# Designing a minibinder against PilT

The target is the twitching motility protein PilT from Methylosinus, possibly just one domain of it.

Target sequence: MYLLDTNVVSELRRAKPHGAVLSWLQSVPDSSLRLSALTLGEIQAGVEKLRSRNREKAEEIENWADQIEQTFAVVPVDARIFRLHARWMHARPDHCYEDALIAATAKIHDLVVVTRNAKDFACYDIALLDPFTFSGGK

Starting binder: SDEEARLAQEVADTIAEIRGFVDGRPQPAAFQIVLNYLRDVLESLLRAGDPELYERLVRLRDDLEELKAEVASQ

Backbone model:
């Protein structure tokens, strides 16, 4: 079971998604994929920032985010996740907030974090996969 | 212009070609999301009356040709 971080999800909104990511997505069942609730919140925050500059583009991204949310299972953030998150955030800089929350979600639900930035997750006790280096074995 | 209309049709045809290429196998939901997004981008470009429409269509066509090549190599 896999938890996609935001940068992997964002590949699905590119005109030219990375070929290794597409190959990896074809190699696993859709039912094995999960989104963090944080990821949808981050996307919506970006939509709101863009809305004042380009309403049409913001609505396009919002419609895409709706499709993403309807397509993949979203893992909610509950007290177990927030308490683990707080434990891991102790003595860490604030910019780690999002990654630590994704990591805590993955730890509580026994998920592999799928990310391009494996180094950012190395300090958490979780399994990692970088789909941008996937070779497919085909 | 006629060139813009022809290029827009080429983009639409390429999207349809990519979708048809994978119809004979289980299609991952992520791939459907990508193709649906690309179609929405094309439609938005055509509606917006963008003064740089031709250049944006050229970029989209080039990206789609790379996607087609990637899909075909699988």
């Amino acid at each position: 079971m896999y938890l996609l971080d935001t940068n992997v999800v964002s590949e699905l909104r590119r005109a030219k998604p990375h070929g290794a990511v597409l190959s990896w997505l074809q190699s696993v069942p859709d039912s094995s994929l999960r989104l963090s609730a944080l990821t949808l919140g981050e996307i919506q925050a970006g939509v709101e920032k863009l809305r004042s500059r380009n309403r049409e583009k913001a609505e396009e991204i919002e419609n895409w985010a709706d499709q993403i949310e309807q397509t993949f299972a979203v893992v909610p953030v509950d007290a177990r996740i927030f308490r683990l998150h707080a434990r891991w955030m102790h003595a860490r800089p604030d910019h780690c907030y999002e990654d630590a929350l994704i990591a805590a979600t993955a730890k509580i639900h026994d998920l592999v974090v799928v990310t391009r930035n494996a180094k950012d997750f190395a300090c958490y006790d979780i399994a990692l996969l970088d789909p941008f280096t996937f070779s497919g074995g085909k | 212009s006629d060139e813009e209309a022809r290029l827009a049709q080429e983009v639409a045809d390429t999207i349809a070609e990519i979708r048809g290429f994978v119809d004979g196998r289980p299609q991952p939901a992520a791939f459907q999301i990508v193709l649906n997004y690309l179609r929405d981008v094309l439609e938005s470009l055509l509606r917006a009356g963008d003064p740089e429409l031709y250049e944006r269509l050229v970029r989209l066509r080039d990206d789609l040709e790379e996607l087609k090549a990637e899909v075909a190599s699988q």

All structures and binding effects here, however plausible, are computed predictions rather than measurements.

Candidate 1. With leucine in place of Phe31, the binder is predicted to engage the target less strongly than the starting design, our first incumbent. Phe31, in helix 2, rests against the target's Leu22, and the variant finds no reliable pose. Leucine, though hydrophobic, may be too small to replace the ring.

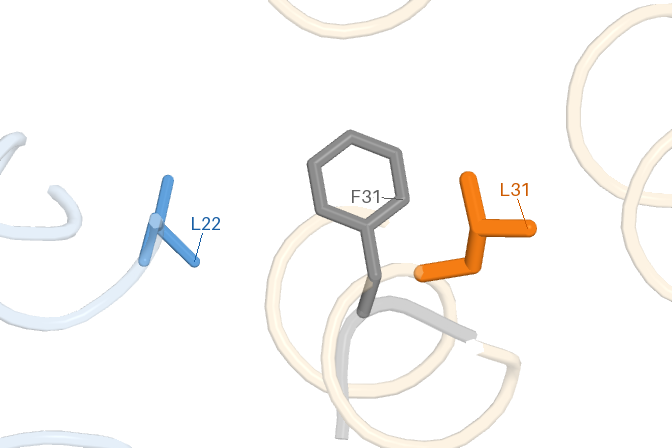
Leucine in place of Phe31 near the target's Leu22, with the old side chain gray, the new one orange and target residues blue. Here and below, any dashes link polar atoms that lie close in one sampled model; the text follows the consensus of the predictions, so the two can differ.

Candidate 2. With lysine in place of Leu38, in helix 2, the modelled grip is tighter, and this becomes the incumbent. Leucine lies against the target's Ala15, whereas lysine hydrogen-bonds to that residue's backbone. An exposed loop backbone plausibly welcomes a donor in this design, even though a few contacts elsewhere lapse.

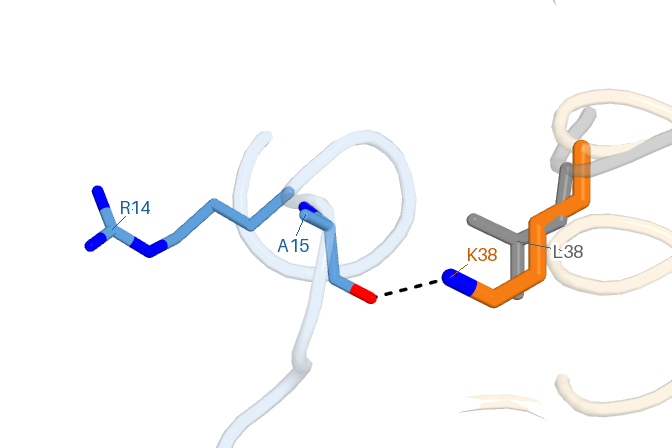
Lysine in place of Leu38, with the target's Arg14 and Ala15.

Candidate 3. With arginine in place of Glu66 and alanine in place of Glu70, both in helix 3, predicted affinity stands below the incumbent's. Glu66 forms a salt bridge with the target's Lys16, and arginine puts a like charge there instead. Repulsion is the likelier cause, since Glu70 only grazes the target, but the mutations are not tested separately.

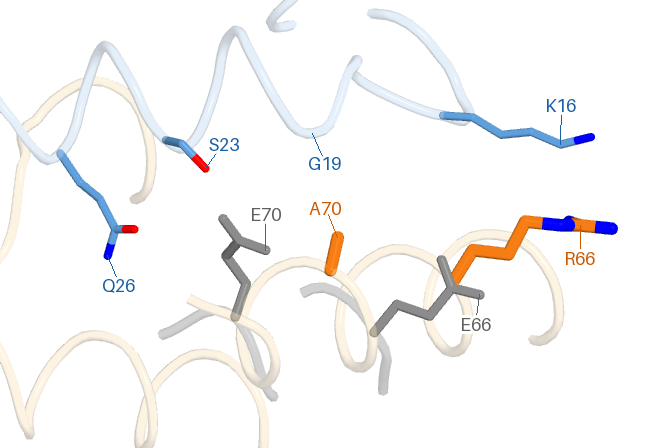
Arginine in place of Glu66 and alanine in place of Glu70, with the target's Lys16, Gly19, Ser23 and Gln26.

Candidate 4. Take valine in place of Ile33, glutamate in place of Tyr37 and glutamine in place of Leu67: I'd call this a heavy loser for predicted binding. No dependable pose emerges. In helix 2, Ile33 covers the target's Leu12, Ile68, Thr71 and Phe72, and Tyr37 its Arg13, Glu60 and Trp64; Leu67 is marginal. Lost hydrophobic surface and a new acid near the target's Glu60 could both contribute.

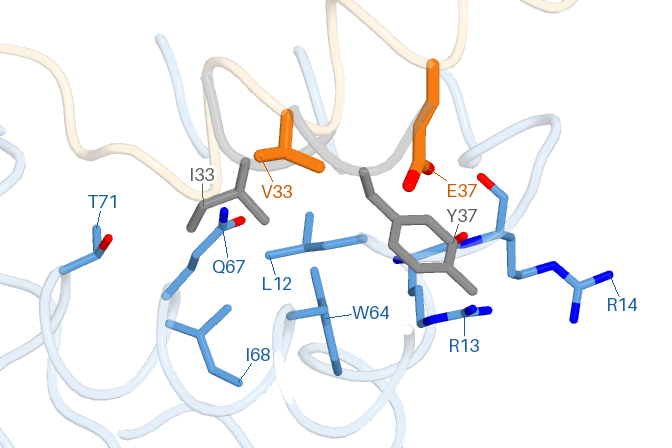
Valine in place of Ile33 and glutamate in place of Tyr37, with target residues including Leu12, Arg13, Trp64 and Ile68.

Candidate 5. For lysine in place of Phe21 and valine in place of Ala30, the computed verdict is improved binding, and both are carried forward. Phe21, in helix 1, has no lasting contact, whereas Lys21 hydrogen-bonds to the target's Gly19, Ser23 and Gln26. Val30, like alanine, meets the target's Leu12 and Leu25. The pose shifts, bringing helix 1 onto the target's Ala15 and Lys16 and costing Glu66 its salt bridge. The contacts point to lysine, though it is not isolated.

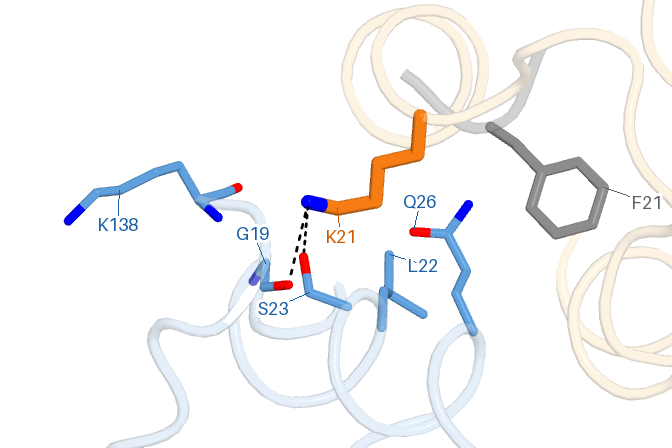
Lysine in place of Phe21, the old binder laid onto the new pose, with the target's Gly19, Leu22, Ser23 and Gln26.

Candidate 6. With tyrosine in place of Glu10, isoleucine in place of Glu17 and tyrosine in place of Lys38, the binder is expected to engage far less strongly than the incumbent. The model cannot place it reliably. Glu10 and Lys38 both meet the target's loop at Ala15, and Glu17 brushes its Pro17. Two bulky rings may crowd that loop.

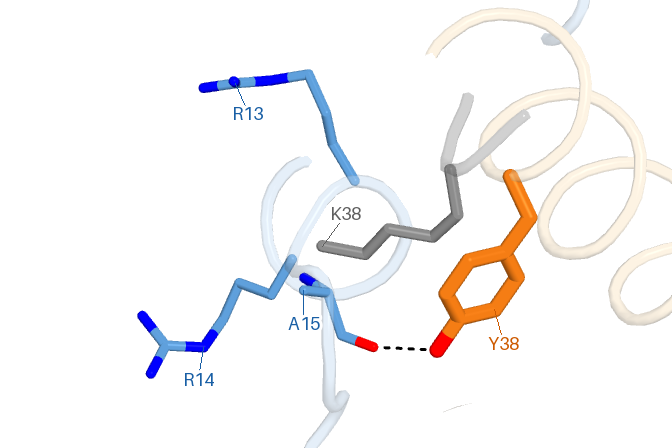
Tyrosine in place of Lys38, with the target's Arg13, Arg14 and Ala15.

Candidate 7. With proline in place of Gln27, the predicted grip is looser than before. This binder loop residue hydrogen-bonds to the target's Gln26, while proline makes no stable contact. Proline has no donor and restricts the backbone, and either could matter.

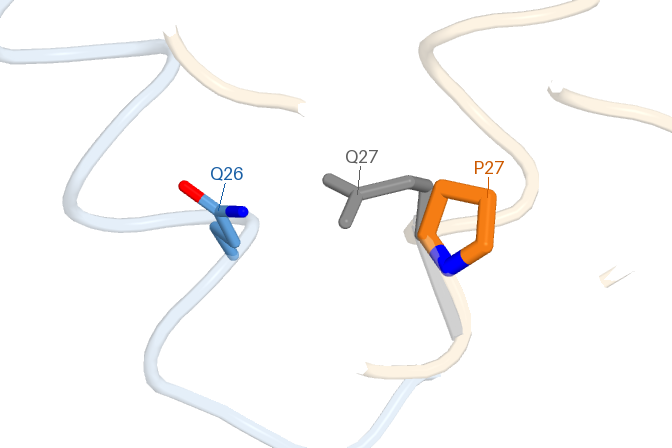
Proline in place of Gln27, with the target's Gln26.

Candidate 8. With leucine in place of Lys38, computed affinity stands far below the incumbent's. Lysine hydrogen-bonds to the backbone of the target's Arg14 and Ala15, which a leucine side chain cannot do, and no convincing pose remains. This particular design apparently depends on those bonds.

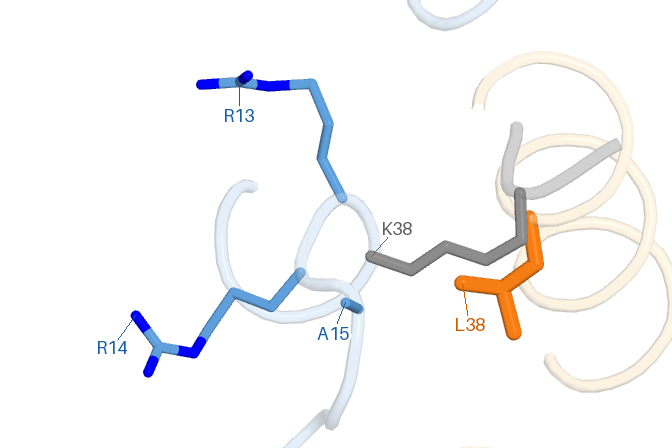
Leucine in place of Lys38, with the target's Arg13, Arg14 and Ala15.

Candidate 9. Take arginine in place of Lys21, glutamate in place of Ile33 and histidine in place of Tyr37: I'd call this a big loser for modelled binding. Three well-connected positions change, and the pose becomes uncertain. Glutamate is a natural suspect, because burying a charge against the target's Ile68 is costly, but blame cannot be apportioned.

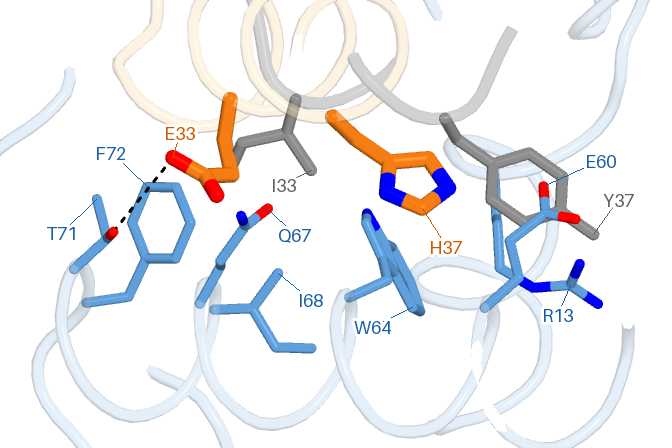
Glutamate in place of Ile33 and histidine in place of Tyr37, with target residues including Arg13, Trp64, Ile68 and Phe72.

Candidate 10. For histidine in place of Tyr37 alone, the predicted verdict is reduced binding. Histidine still meets the target's Arg13 and Trp64, but gives up its Glu60 and Ile61 and the hydrogen bond to its Lys57. Tyrosine's longer reach seems useful in this design.

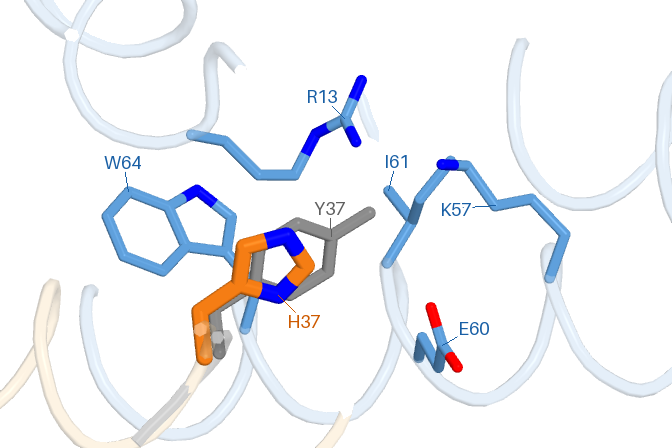
Histidine in place of Tyr37, with the target's Arg13, Lys57, Glu60, Ile61 and Trp64.

Candidate 11. With leucine in place of Lys21, glycine in place of Ala29 and histidine in place of Tyr37, the modelled binder engages far less strongly than the incumbent. Leu21 keeps none of lysine's contacts, Gly29 loses a backbone hydrogen bond to the target's Asp30, and the pose shifts, taking helix 1 off the target's Ala15 and Lys16. Histidine alone costs less, so the other mutations probably add to the damage.

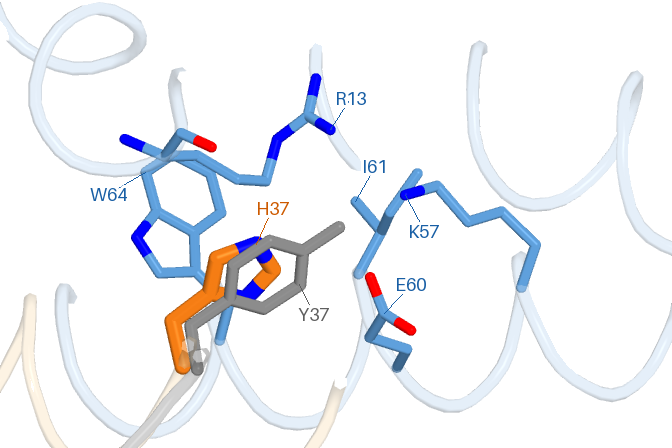
Histidine in place of Tyr37, with the target's Arg13, Lys57, Glu60, Ile61 and Trp64.

Candidate 12. With proline in place of Ala29, leucine in place of Ile33 and proline in place of Val34, the expected grip is much looser. No trustworthy pose is found. These helix 2 residues ordinarily meet the target's Asp30, Ile68 and Leu12, respectively. Proline lacks a backbone NH, so it could remove the bond to Asp30 at position 29 and distort the helix at 34.

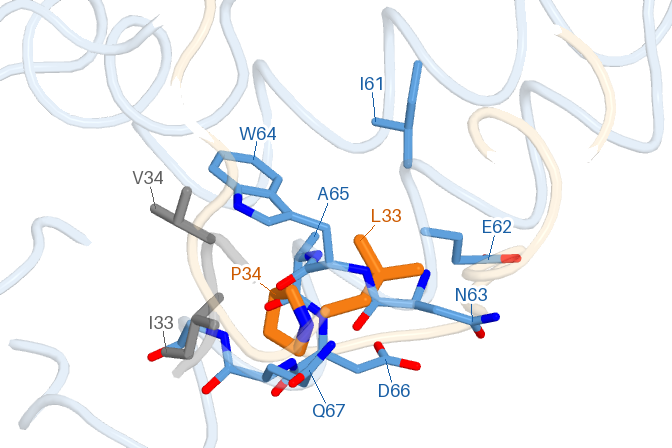
Leucine in place of Ile33 and proline in place of Val34, laid onto the earlier pose, with the target's Ile61 through Ile68.

Candidate 13. With serine in place of Glu17, asparagine in place of Pro28 and serine in place of Asn36, predicted affinity stands far below the incumbent's, and docking is unreliable. Pro28 sits against the target's Leu25 and Gln26, and Asn36 hydrogen-bonds to its Gln67. The binder's loop may lose rigidity, and Ser36 may be too short to reach.

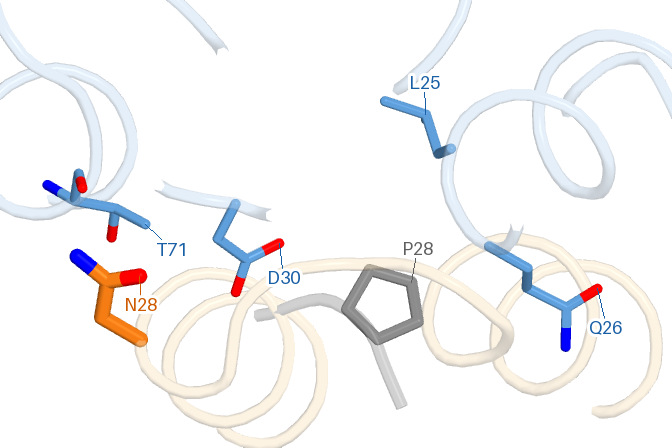
Asparagine in place of Pro28, laid onto the earlier pose, with the target's Leu25, Gln26, Asp30 and Thr71.

Candidate 14. Take glutamate in place of Asp13, alanine in place of Val30 and glutamine in place of Tyr54: I'd call this a big winner for predicted binding, and it becomes the incumbent. Glu13 stays against the target's Lys16, Ala30 keeps its Leu12 but not its Leu25, and position 54 remains out of contact. Ile33 trades the target's Gln67 for its Phe72. A smaller residue at 30 may seat helix 2 better, but these modest changes hardly explain so large a gain.

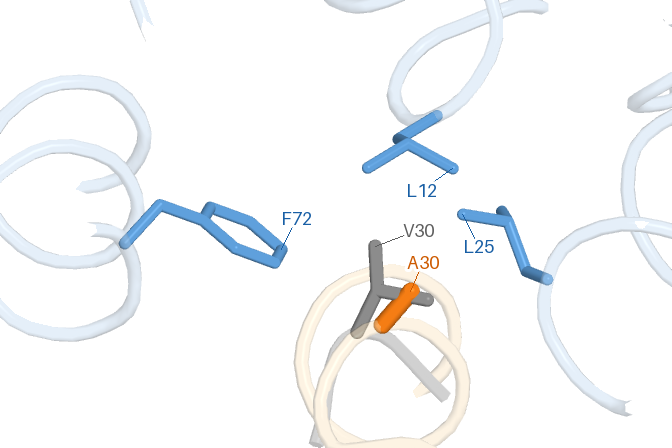
Alanine in place of Val30, with the target's Leu12, Leu25 and Phe72.

Candidate 15. For asparagine in place of Phe31, the modelled verdict is sharply reduced binding. The ring's contacts with the target's Leu22 and Gln26 vanish, and Lys21 loses the target's Gly19. Together with the leucine variant, this suggests a need for a large hydrophobic ring.

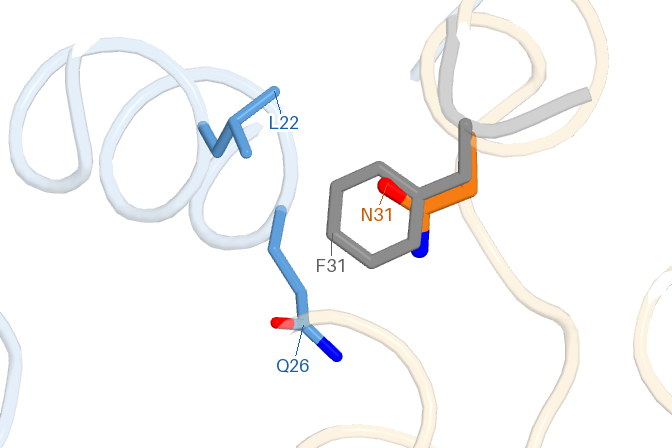
Asparagine in place of Phe31, with the target's Leu22 and Gln26.

Candidate 16. With asparagine in place of Asp23, the binder is predicted to engage about as strongly as the incumbent, which stays. This binder loop position goes from no regular contact to skimming the target's Gln26, so its charge apparently matters little.

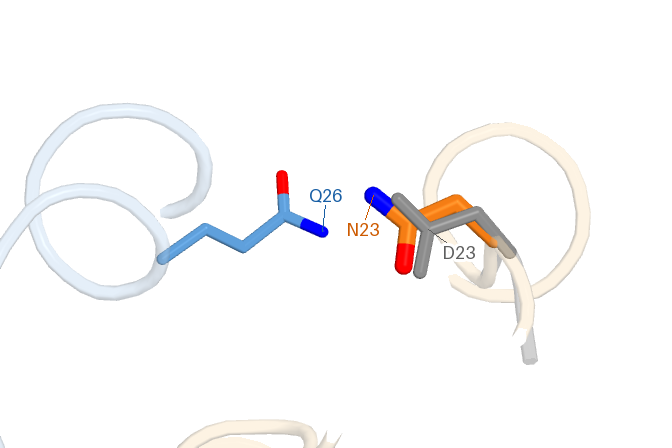
Asparagine in place of Asp23, with the target's Gln26.

Candidate 17. With histidine in place of Tyr37 in the present incumbent, the computed grip is essentially no tighter or looser, and tyrosine stays. Histidine drops the target's Lys57, Glu60 and Trp64 but hydrogen-bonds to the backbone of its Arg13. That bond, absent in candidate 10, may compensate here.

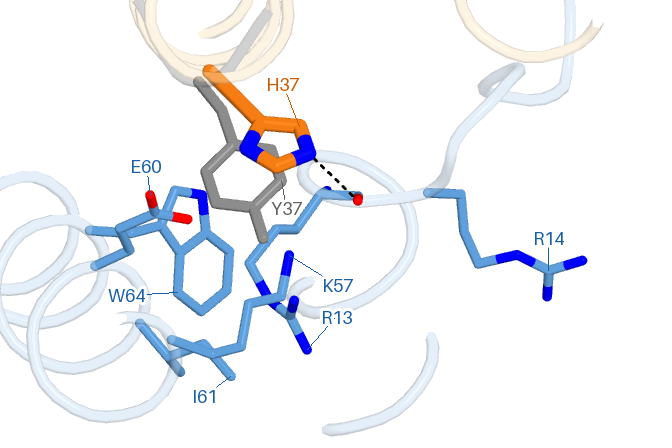
Histidine in place of Tyr37, with target residues including Arg13, Lys57, Glu60 and Trp64.

Candidate 18. With leucine in place of Lys38, predicted affinity stands above the incumbent's, and the mutation is kept. Lysine's bonds to the target's backbone give way to nonpolar contact with its Ala15. Ile33 gains the target's Leu12 and Tyr37 its Arg14, though hydrogen bonds to its Gly19 and Lys57 lapse. Compare candidate 8: the mutations adopted since may let packing replace lysine's bonds, although the contacts do not fully explain the reversal.

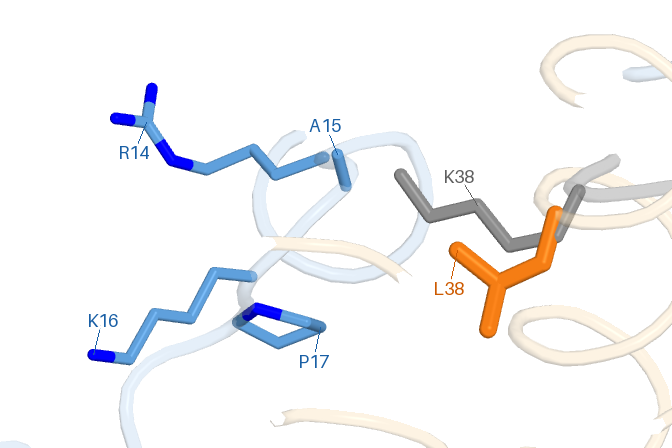
Leucine in place of Lys38, with the target's Arg14, Ala15, Lys16 and Pro17.

Candidate 19. Take arginine in place of Lys21, serine in place of Ala29 and methionine in place of Arg39: I'd call this neutral for predicted binding, so the incumbent stays. Arg21 hydrogen-bonds to the target's Gly19, Ser23 and Gln26, Ser29 adds a bond to its Asp30, and position 39 stays out of contact. Ile33 loses the target's Leu12, which may offset the extra bonds.

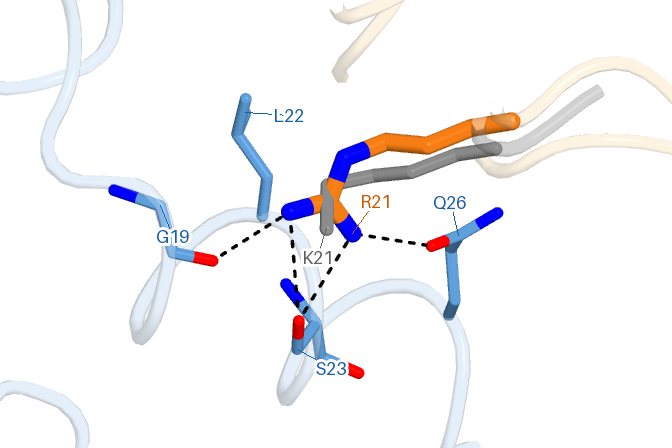
Arginine in place of Lys21, with the target's Gly19, Leu22, Ser23 and Gln26.

The best design is candidate 18, predicted to bind far better than the start, with a confidently modelled interface. Its net mutations are glutamate in place of Asp13, lysine in place of Phe21 and glutamine in place of Tyr54.

Final binder: SDEEARLAQEVAETIAEIRGKVDGRPQPAAFQIVLNYLRDVLESLLRAGDPELQERLVRLRDDLEELKAEVASQ

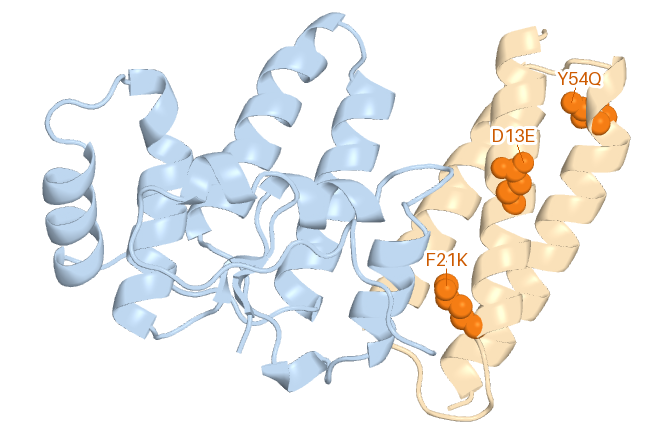
The final complex, with the target pale blue, the binder pale orange and side chains that differ from the start as orange spheres.

The predictions favor a hydrophobic face on helix 2, with Ala30, Ile33 and Val34 gathered around the target's Leu12, Ile33 also reaching its Ile68 and Phe72, and the ring of Phe31 on its Leu22. Around this core, they favor a long hydrogen-bond donor at binder position 21 for the target's Ser23 and Gln26, the Gln27 and Pro28 loop, and an acid such as Glu13 beside the target's Lys16. The binder's Ala29 backbone and Asn36 supply hydrogen bonds to the target's Asp30 and Gln67.

Positions 37 and 38 depend on context: tyrosine matches or beats histidine at 37, while the choice of leucine or lysine at 38 needs retesting as the design changes. The predictions argue against smaller or polar residues at 31 and proline at 27. Less firmly, because these mutations come in groups, they discourage charge at 33, proline within helix 2 and positive charge facing the target's Lys16.